# Reshaping a two-helix minibinder against a TrmB family regulator

The surface this binder covers is mostly helical: a spread of aromatic and aliphatic side chains, bordered by loops and charged residues. It belongs to a TrmB family transcriptional regulator from Thermoplasmata, and the sequence used may represent just one domain.

Target sequence: MNRSETMDVKAFPKIGANCENAVRCFFDLNQQDLRVYRELLENGPGTAQEIGERIGRDRSTAYRSASKLVANHLAVKLVKNRGGGGIYHVYQAVDPFQVQTLLKEAIEEWYNEVMNVVERTAGELRG

Starting binder, 70 residues: EEEEEEEEEEEAKKKKEEKIILLILMYIAMKKFLKIFREMKKNGASFIELLKLILEFRRIMKQFLNAMNQ

Predicted structure:
């Protein structure tokens, strides 16, 4: 049984015993970001201002969460026309079935990369 | 009567929303694992160090799967 203490390297992320909350250890989205996703899914597309009003936060806070969702492919940014000739942006939640597809693809990638390491290393130990 | 039916529908909707959130968390965790795993390999992590990460991640994923089944 090996522990990270046999290798004092700061390049390794703290995991397991050093992570008191699994969300903090493996997740780049916080609870507010997830709230924004739920609001967009439940109540439809909205501007950052509208999202902020729906969740009781200011526009800039809602904008940061919506932008993180877009960066993670959990929301899309749409261009809309104003009646006066201007444009504005709304955010729309990615459909949960699409999220399921993203997860399946990530699981397959995880499986292939992990199994590659396990199989190669075991072969090296044997031989 | 009709109020009880509405309350049951709202509870089912809340459970569905919770499962959607669990899917999102699993997706994000998988992407984060891959980033960390590749970085550790690039930095020359040993098999034991990689295995430790794999086992800890498996434990976390089991917690999500258990939550999904409730």
């Amino acid at each position: 049984m090996n522990r990270s203490e046999t290798m004092d390297v700061k390049a390794f992320p703290k995991i397991g015993a050093n992570c008191e909350n699994a969300v903090r250890c493996f997740f780049d989205l916080n609870q507010q970001d997830l709230r924004v996703y739920r609001e967009l899914l439940e109540n439809g597309p909205g501007t950052a201002q509208e999202i902020g009003e729906r969740i009781g936060r200011d526009r800039s806070t809602a904008y940061r969460s919506a932008s993180k969702l877009v960066a993670n492919h959990l929301a899309v940014k749409l261009v809309k026309n104003r009646g006066g000739g201007g444009i504005y942006h709304v955010y729309q939640a990615v459909d949960p079935f699409q999220v399921q597809t993203l997860l399946k693809e990530a699981i397959e990638e995880w499986y292939n990369e992990v199994m590659n390491v396990v199989e190669r290393t075991a072969g090296e130990l044997r031989g | 009567e009709e109020e009880e039916e509405e309350e049951e529908e709202e509870e089912a909707k809340k459970k569905k929303e919770e499962k959607i959130i669990l899917l999102i968390l699993m997706y994000i965790a998988m992407k984060k694992f891959l980033k960390i795993f590749r970085e550790m390999k690039k930095n020359g992590a040993s098999f034991i160090e990689l295995l430790k990460l794999i086992l800890e991640f498996r434990r976390i994923m089991k917690q999500f799967l258990n939550a999904m089944n409730q």

Every structure and binding effect described here is predicted by computation, not measured. Each trial mutates the best binder so far, called the parent sequence, and is judged against it.

## Trial 1

Binder Phe33 goes to Gln, Leu34 to Thr, Phe37 to Leu and Phe47 to Asn. The modelled interaction gets much stronger, and this becomes the parent sequence.

Gln33 keeps target Phe26 and Trp110 but gives up Val114, Thr34 retains only Glu109, and Leu37 just grazes the target. Where Phe47 rested against target Thr121, Asn47 also hydrogen-bonds to Arg120 and Glu124. Smaller, more polar side chains may suit this partly charged stretch, though no single mutation can be credited.

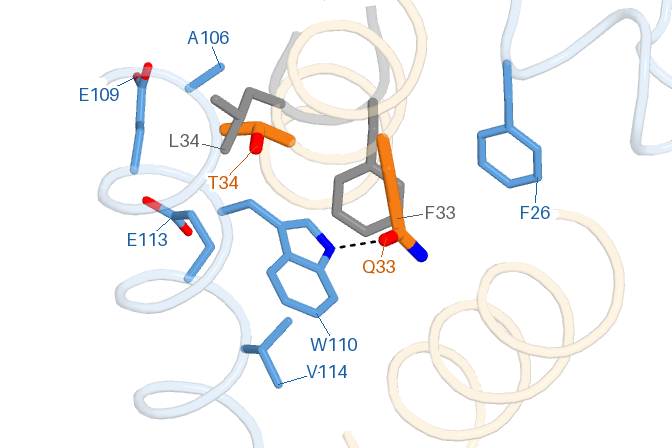
Binder Leu34 to Thr and Phe33 to Gln near target Phe26, Glu109 and Trp110, with old side chains gray, new ones orange and target residues blue. Each close-up shows one of several predicted models, with close polar atoms joined by dashes; some don't hold up in repeat predictions, and the text doesn't count them.

## Trial 2

The binder takes Lys13 to Arg, Tyr27 to Arg, Gln33 to Asp and Lys41 to Gln. The modelled interaction is far weaker, so the parent sequence stays.

No reliable placement emerges, leaving only the old contacts to read. Tyr27 lay against target Leu74, Leu102 and Leu103, Gln33 met aromatic rings, and Lys41 paired with target Glu113. Charges in oily surroundings and a lost salt bridge are both plausible costs.

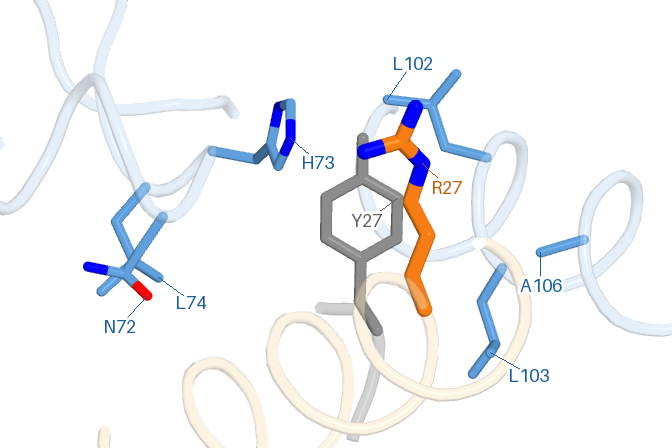
Binder Tyr27 to Arg, with target Asn72, Leu74, Leu102 and Leu103.

## Trial 3

Here the mutations are Ile20 to Thr, Lys31 to Phe, Lys32 to Ile and Ile60 to Val. They greatly weaken the modelled interaction and are dropped.

The binder's position is again uncertain. Ile20 had covered target Tyr37 and Pro96, which a polar threonine may do poorly, and isoleucine cannot replace the salt bridge from Lys32 to target Asp28. The blame cannot be assigned from this trial.

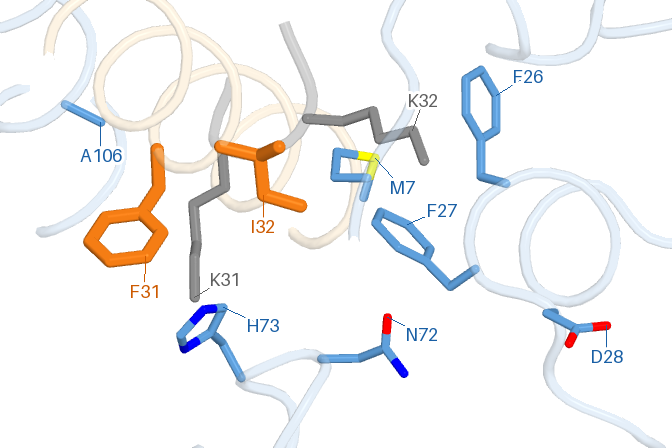
Binder Lys32 to Ile and Lys31 to Phe, with target Phe26, Asp28 and His73.

## Trial 4

Binder Ile24 becomes Lys and Phe57 becomes Met. The modelled interaction weakens sharply, and neither is kept.

The prediction settles on no dependable arrangement. Ile24 sat among target Tyr37, Leu74 and Val99, probably a costly place for a charge. Phe57 met target Phe26 and Trp110, and methionine offers them no ring.

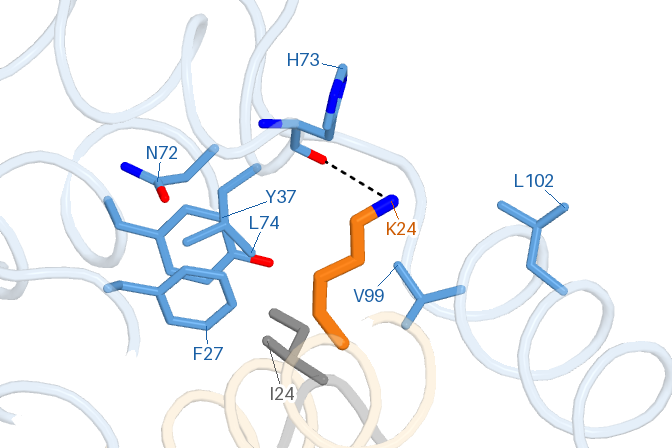
Binder Ile24 to Lys, with target Tyr37, Leu74 and Val99.

## Trial 5

This trial combines Glu17 to His, Met26 to Trp, Gln33 to Phe and Thr34 to Tyr. A much weaker modelled interaction leaves the parent sequence in place.

His17 swaps a likely repulsion from target Glu42 for a hydrogen bond, and all three aromatic replacements find contacts. Yet the binder shifts, losing Tyr27's hydrogen bond to the target Asn72 backbone and Lys32's salt bridge. The added bulk may keep the helix from seating as before.

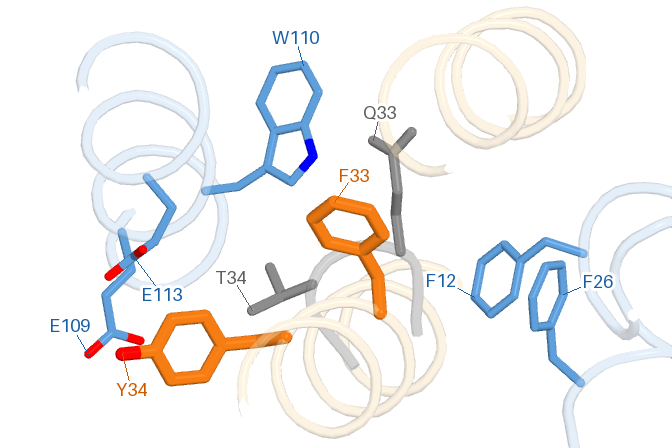
Binder Thr34 to Tyr and Gln33 to Phe, with target Phe12, Glu109, Trp110 and Glu113.

## Trial 6

Binder Ile60 to Val is tested alone. The modelled interaction is essentially unchanged, and the parent sequence is retained.

Isoleucine touched target Ala22, Val23 and Phe26, while the shorter valine makes no consistent contact. That packing appears dispensable, so the loss in trial 3 probably came from the other mutations.

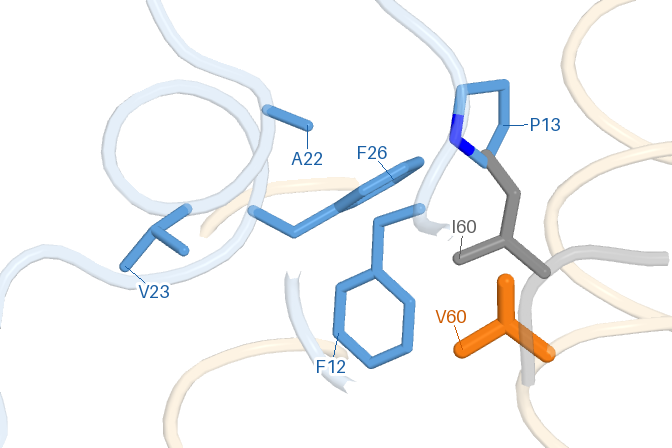
Binder Ile60 to Val, with target Ala22, Val23 and Phe26.

## Trial 7

Leu23 to Ile is paired with Ile60 to Met. The modelled interaction holds about level, and the pair is not adopted.

Binder Leu23 only brushed target Val99 and Leu103, whereas Ile23 settles against Leu103. Met60 keeps just target Phe26, another sign that position 60 is tolerant.

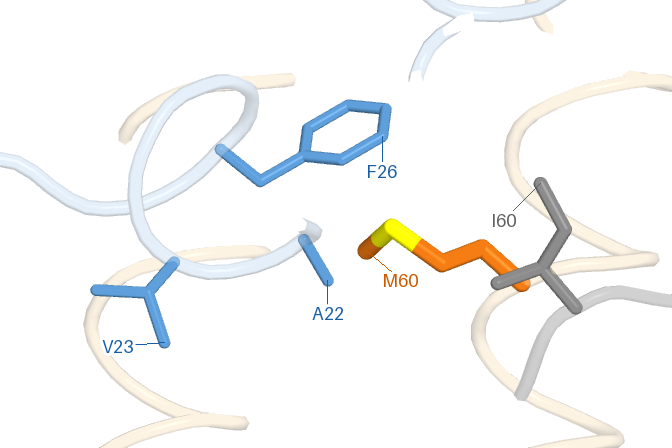
Binder Ile60 to Met, with target Ala22, Val23 and Phe26.

## Trial 8

Binder Leu23 changes to Met and Met26 to Leu. The modelled interaction gets stronger, and both enter the parent sequence.

Met23 lies along target Val99, Gln100 and Leu103, while Leu26 preserves the old contact with Leu103. A long, unbranched side chain plausibly reaches surface that leucine and isoleucine at 23 miss, although the two mutations are not tested separately.

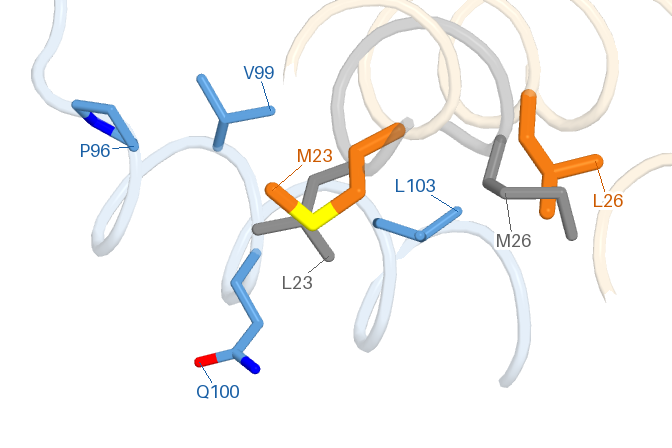
Binder Leu23 to Met and Met26 to Leu, with target Val99, Gln100 and Leu103.

## Trial 9

The only mutation is Lys32 to His. It strengthens the modelled interaction and is carried forward.

Lysine touched target Phe26 and formed a salt bridge with Asp28. Histidine gives up that bridge, sits against Cys25 and Phe26, and hydrogen-bonds to the Phe26 backbone. A compact ring that both packs and bonds seems to suit this loop better than a flexible charge. Binder Thr34 also gains a hydrogen bond to the target Trp110 backbone.

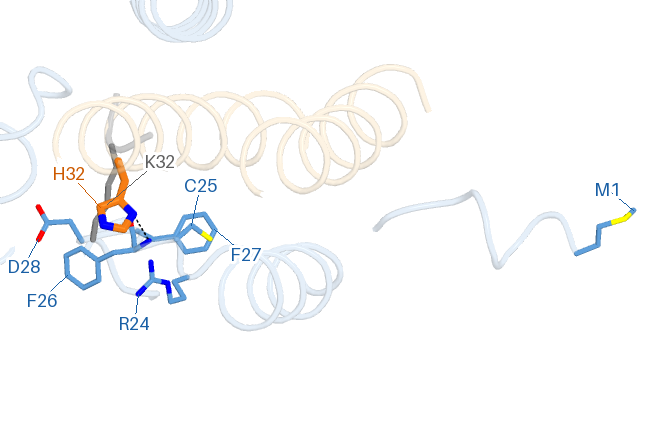
Binder Lys32 to His, with target Cys25, Phe26 and Asp28.

## Trial 10

Binder Tyr27 to Arg is now tried by itself. The modelled interaction becomes far weaker, so tyrosine stays.

Arginine still reaches target Leu102 and Leu103, but loses Leu74 and the hydrogen bond to the Asn72 backbone, and the binder moves. Tyrosine apparently does two jobs, filling a leucine-lined site with its ring and tethering the loop with its hydroxyl. This mutation could account for much of trial 2.

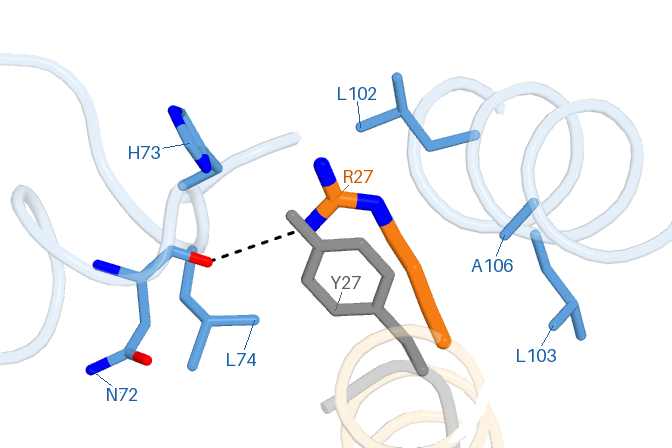
Binder Tyr27 to Arg, with target Asn72, Leu74, Leu102 and Leu103.

## Trial 11

Ile28 to Asn comes with Gln63 to Met, Phe64 to Ile and Ala67 to Ile. Together they make the modelled interaction much weaker and are discarded.

Binder Ile28 lay against target Phe27, Leu29 and Asn72, whereas Asn28 touches only His73. Phe64's contacts with target Ile15 and Phe27 vanish, and neither Met63 nor Ile67 engages steadily. Uncovering target Phe27 from both binder helices may explain the displaced binder.

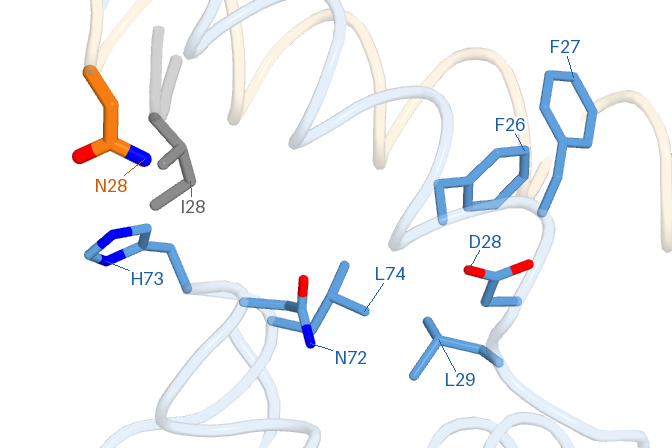
Binder Ile28 to Asn, with target Phe27, Leu29, Asn72 and His73.

## Trial 12

The binder receives Glu18 to Asp, Ile20 to Ala, Ile28 to Gln and Met30 to Val. The modelled interaction falls off steeply, and the parent sequence stands.

Ala20 loses target Tyr37, and Gln28 gains a hydrogen bond to target Asn72 but loses Leu29. Val30 keeps methionine's partners, and Asp18 is peripheral. The binder slips and its Tyr27 hydrogen bond breaks, perhaps because hydrophobic support nearby has thinned.

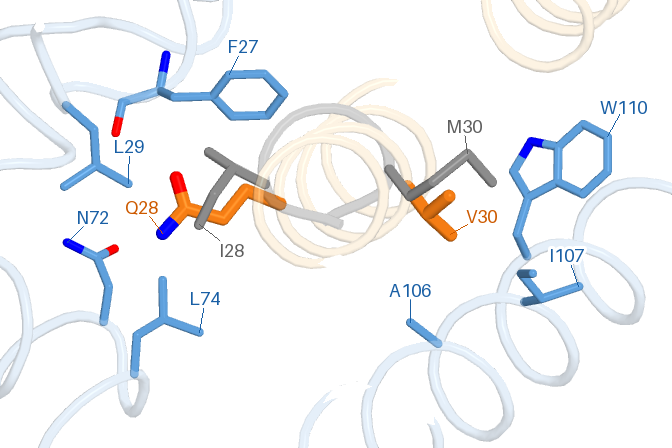
Binder Ile28 to Gln and Met30 to Val, with target Phe27, Leu29, Asn72 and Trp110.

## Trial 13

Binder Ile24 goes to Asn, Tyr27 to Thr, Phe57 to Tyr and Phe64 to Met. The result is a far weaker modelled interaction, and none is retained.

No trustworthy complex is predicted. Ile24 and Tyr27 both covered target Leu74, which small polar replacements would probably leave exposed. Changing the two phenylalanines, which met target Val23, Trp110, Ile15 and Phe27, could also contribute.

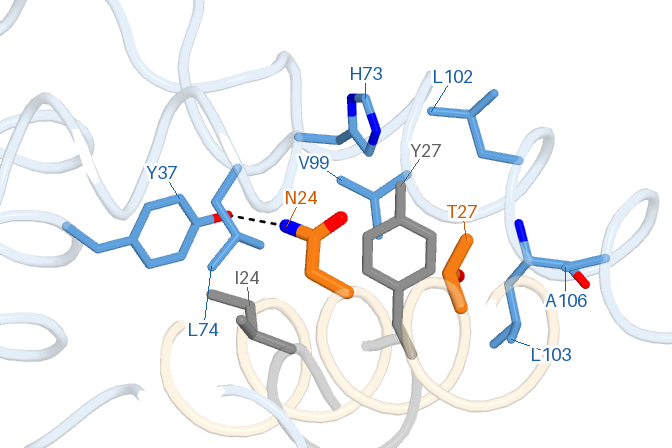
Binder Tyr27 to Thr and Ile24 to Asn, with target Tyr37, Leu74, Leu102 and Leu103.

## Trial 14

Binder Ile54 to Leu is the sole change. The modelled interaction is greatly weakened, and isoleucine remains.

Isoleucine spans target Trp110, Val114 and Val117, but leucine keeps only Val114. The binder shifts, and Asn47 loses a hydrogen bond to target Thr121. The two side chains are isomers, so the position of the branch seems to matter here.

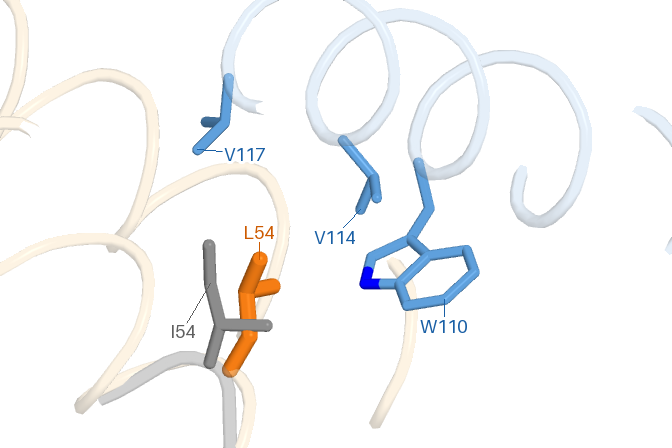
Binder Ile54 to Leu, with target Trp110, Val114 and Val117.

## Trial 15

Ile20 to Met accompanies Leu25 to Ile. With these the modelled interaction gets much weaker, and both are set aside.

Binder Met20 keeps target Tyr37 and Pro96 and adds Leu41. Ile25, however, leaves target Phe12 and Phe27 and only skims Leu34, and the binder repositions. Lost aromatic packing is the more obvious suspect, but it is not isolated.

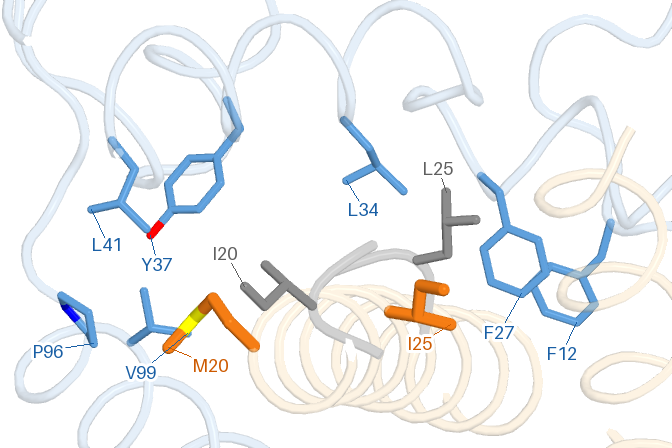
Binder Ile20 to Met and Leu25 to Ile, with target Phe12, Phe27, Tyr37 and Pro96.

## Trial 16

Binder Tyr27 becomes Ala and Ile28 becomes Gln. The modelled interaction weakens by a wide margin, so the parent sequence is kept.

Ala27 still touches target Leu102 and Leu103, but neither reaches Leu74 nor bonds to Asn72. Gln28 trades target Leu29 and Asn72 for His73 as the binder shifts. Tyrosine's absence is evidently costly even when no charge replaces it, unless Gln28 causes the loss.

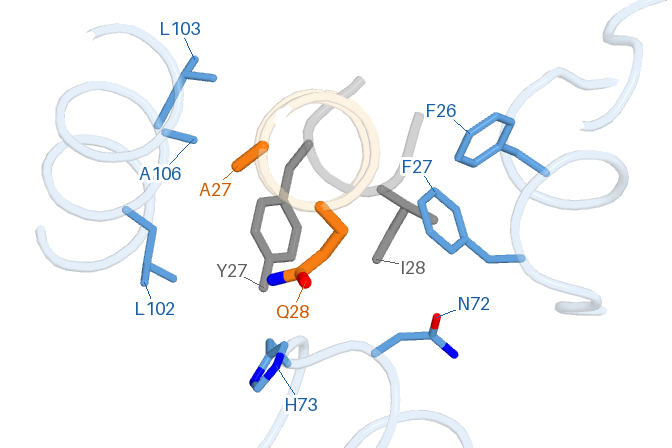
Binder Tyr27 to Ala and Ile28 to Gln, with target Phe27, Asn72, Leu102 and Leu103.

## What the target wants

The best design comes from trial 9 and includes the mutations of trials 1 and 8. Its modelled interaction is far stronger than the starting binder's, and its interface is confidently predicted.

Final binder: EEEEEEEEEEEAKKKKEEKIILMILLYIAMKHQTKILREMKKNGASNIELLKLILEFRRIMKQFLNAMNQ

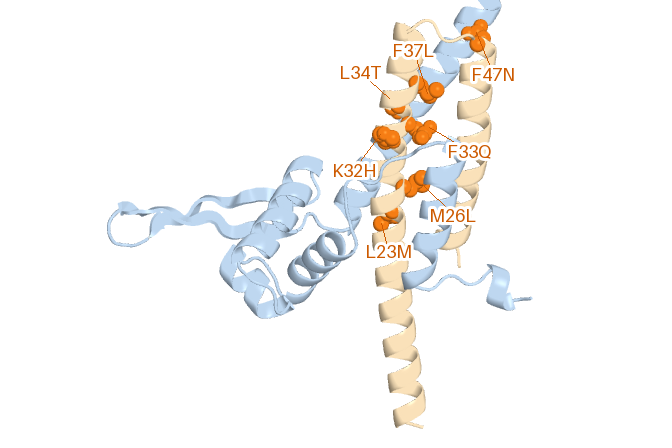
The whole final complex, with the target pale blue, the binder pale orange and side chains that differ from the start as orange spheres.

The predictions favor a hydrophobic core with precise shapes. Single mutations give the clearest support to binder Tyr27 between the target's leucines and Asn72 backbone, Ile54 against target Trp110, Val114 and Val117, and His32 at the target Phe26 loop. Grouped mutations suggest, less firmly, keeping aliphatic Ile20, Ile24, Leu25 and Ile28 and aromatic Phe57 and Phe64, and pairing Met23 with Leu26.

Alongside that core, the models prefer the binder combination of Gln33, Thr34, Leu37 and Asn47 to the bulkier originals, with Arg38 and Lys41 facing the target's glutamates. Binder position 60 tolerates Ile, Val or Met. The predictions argue against charged or small polar residues in the core, several large rings added together, and assuming that leucine and isoleucine are interchangeable.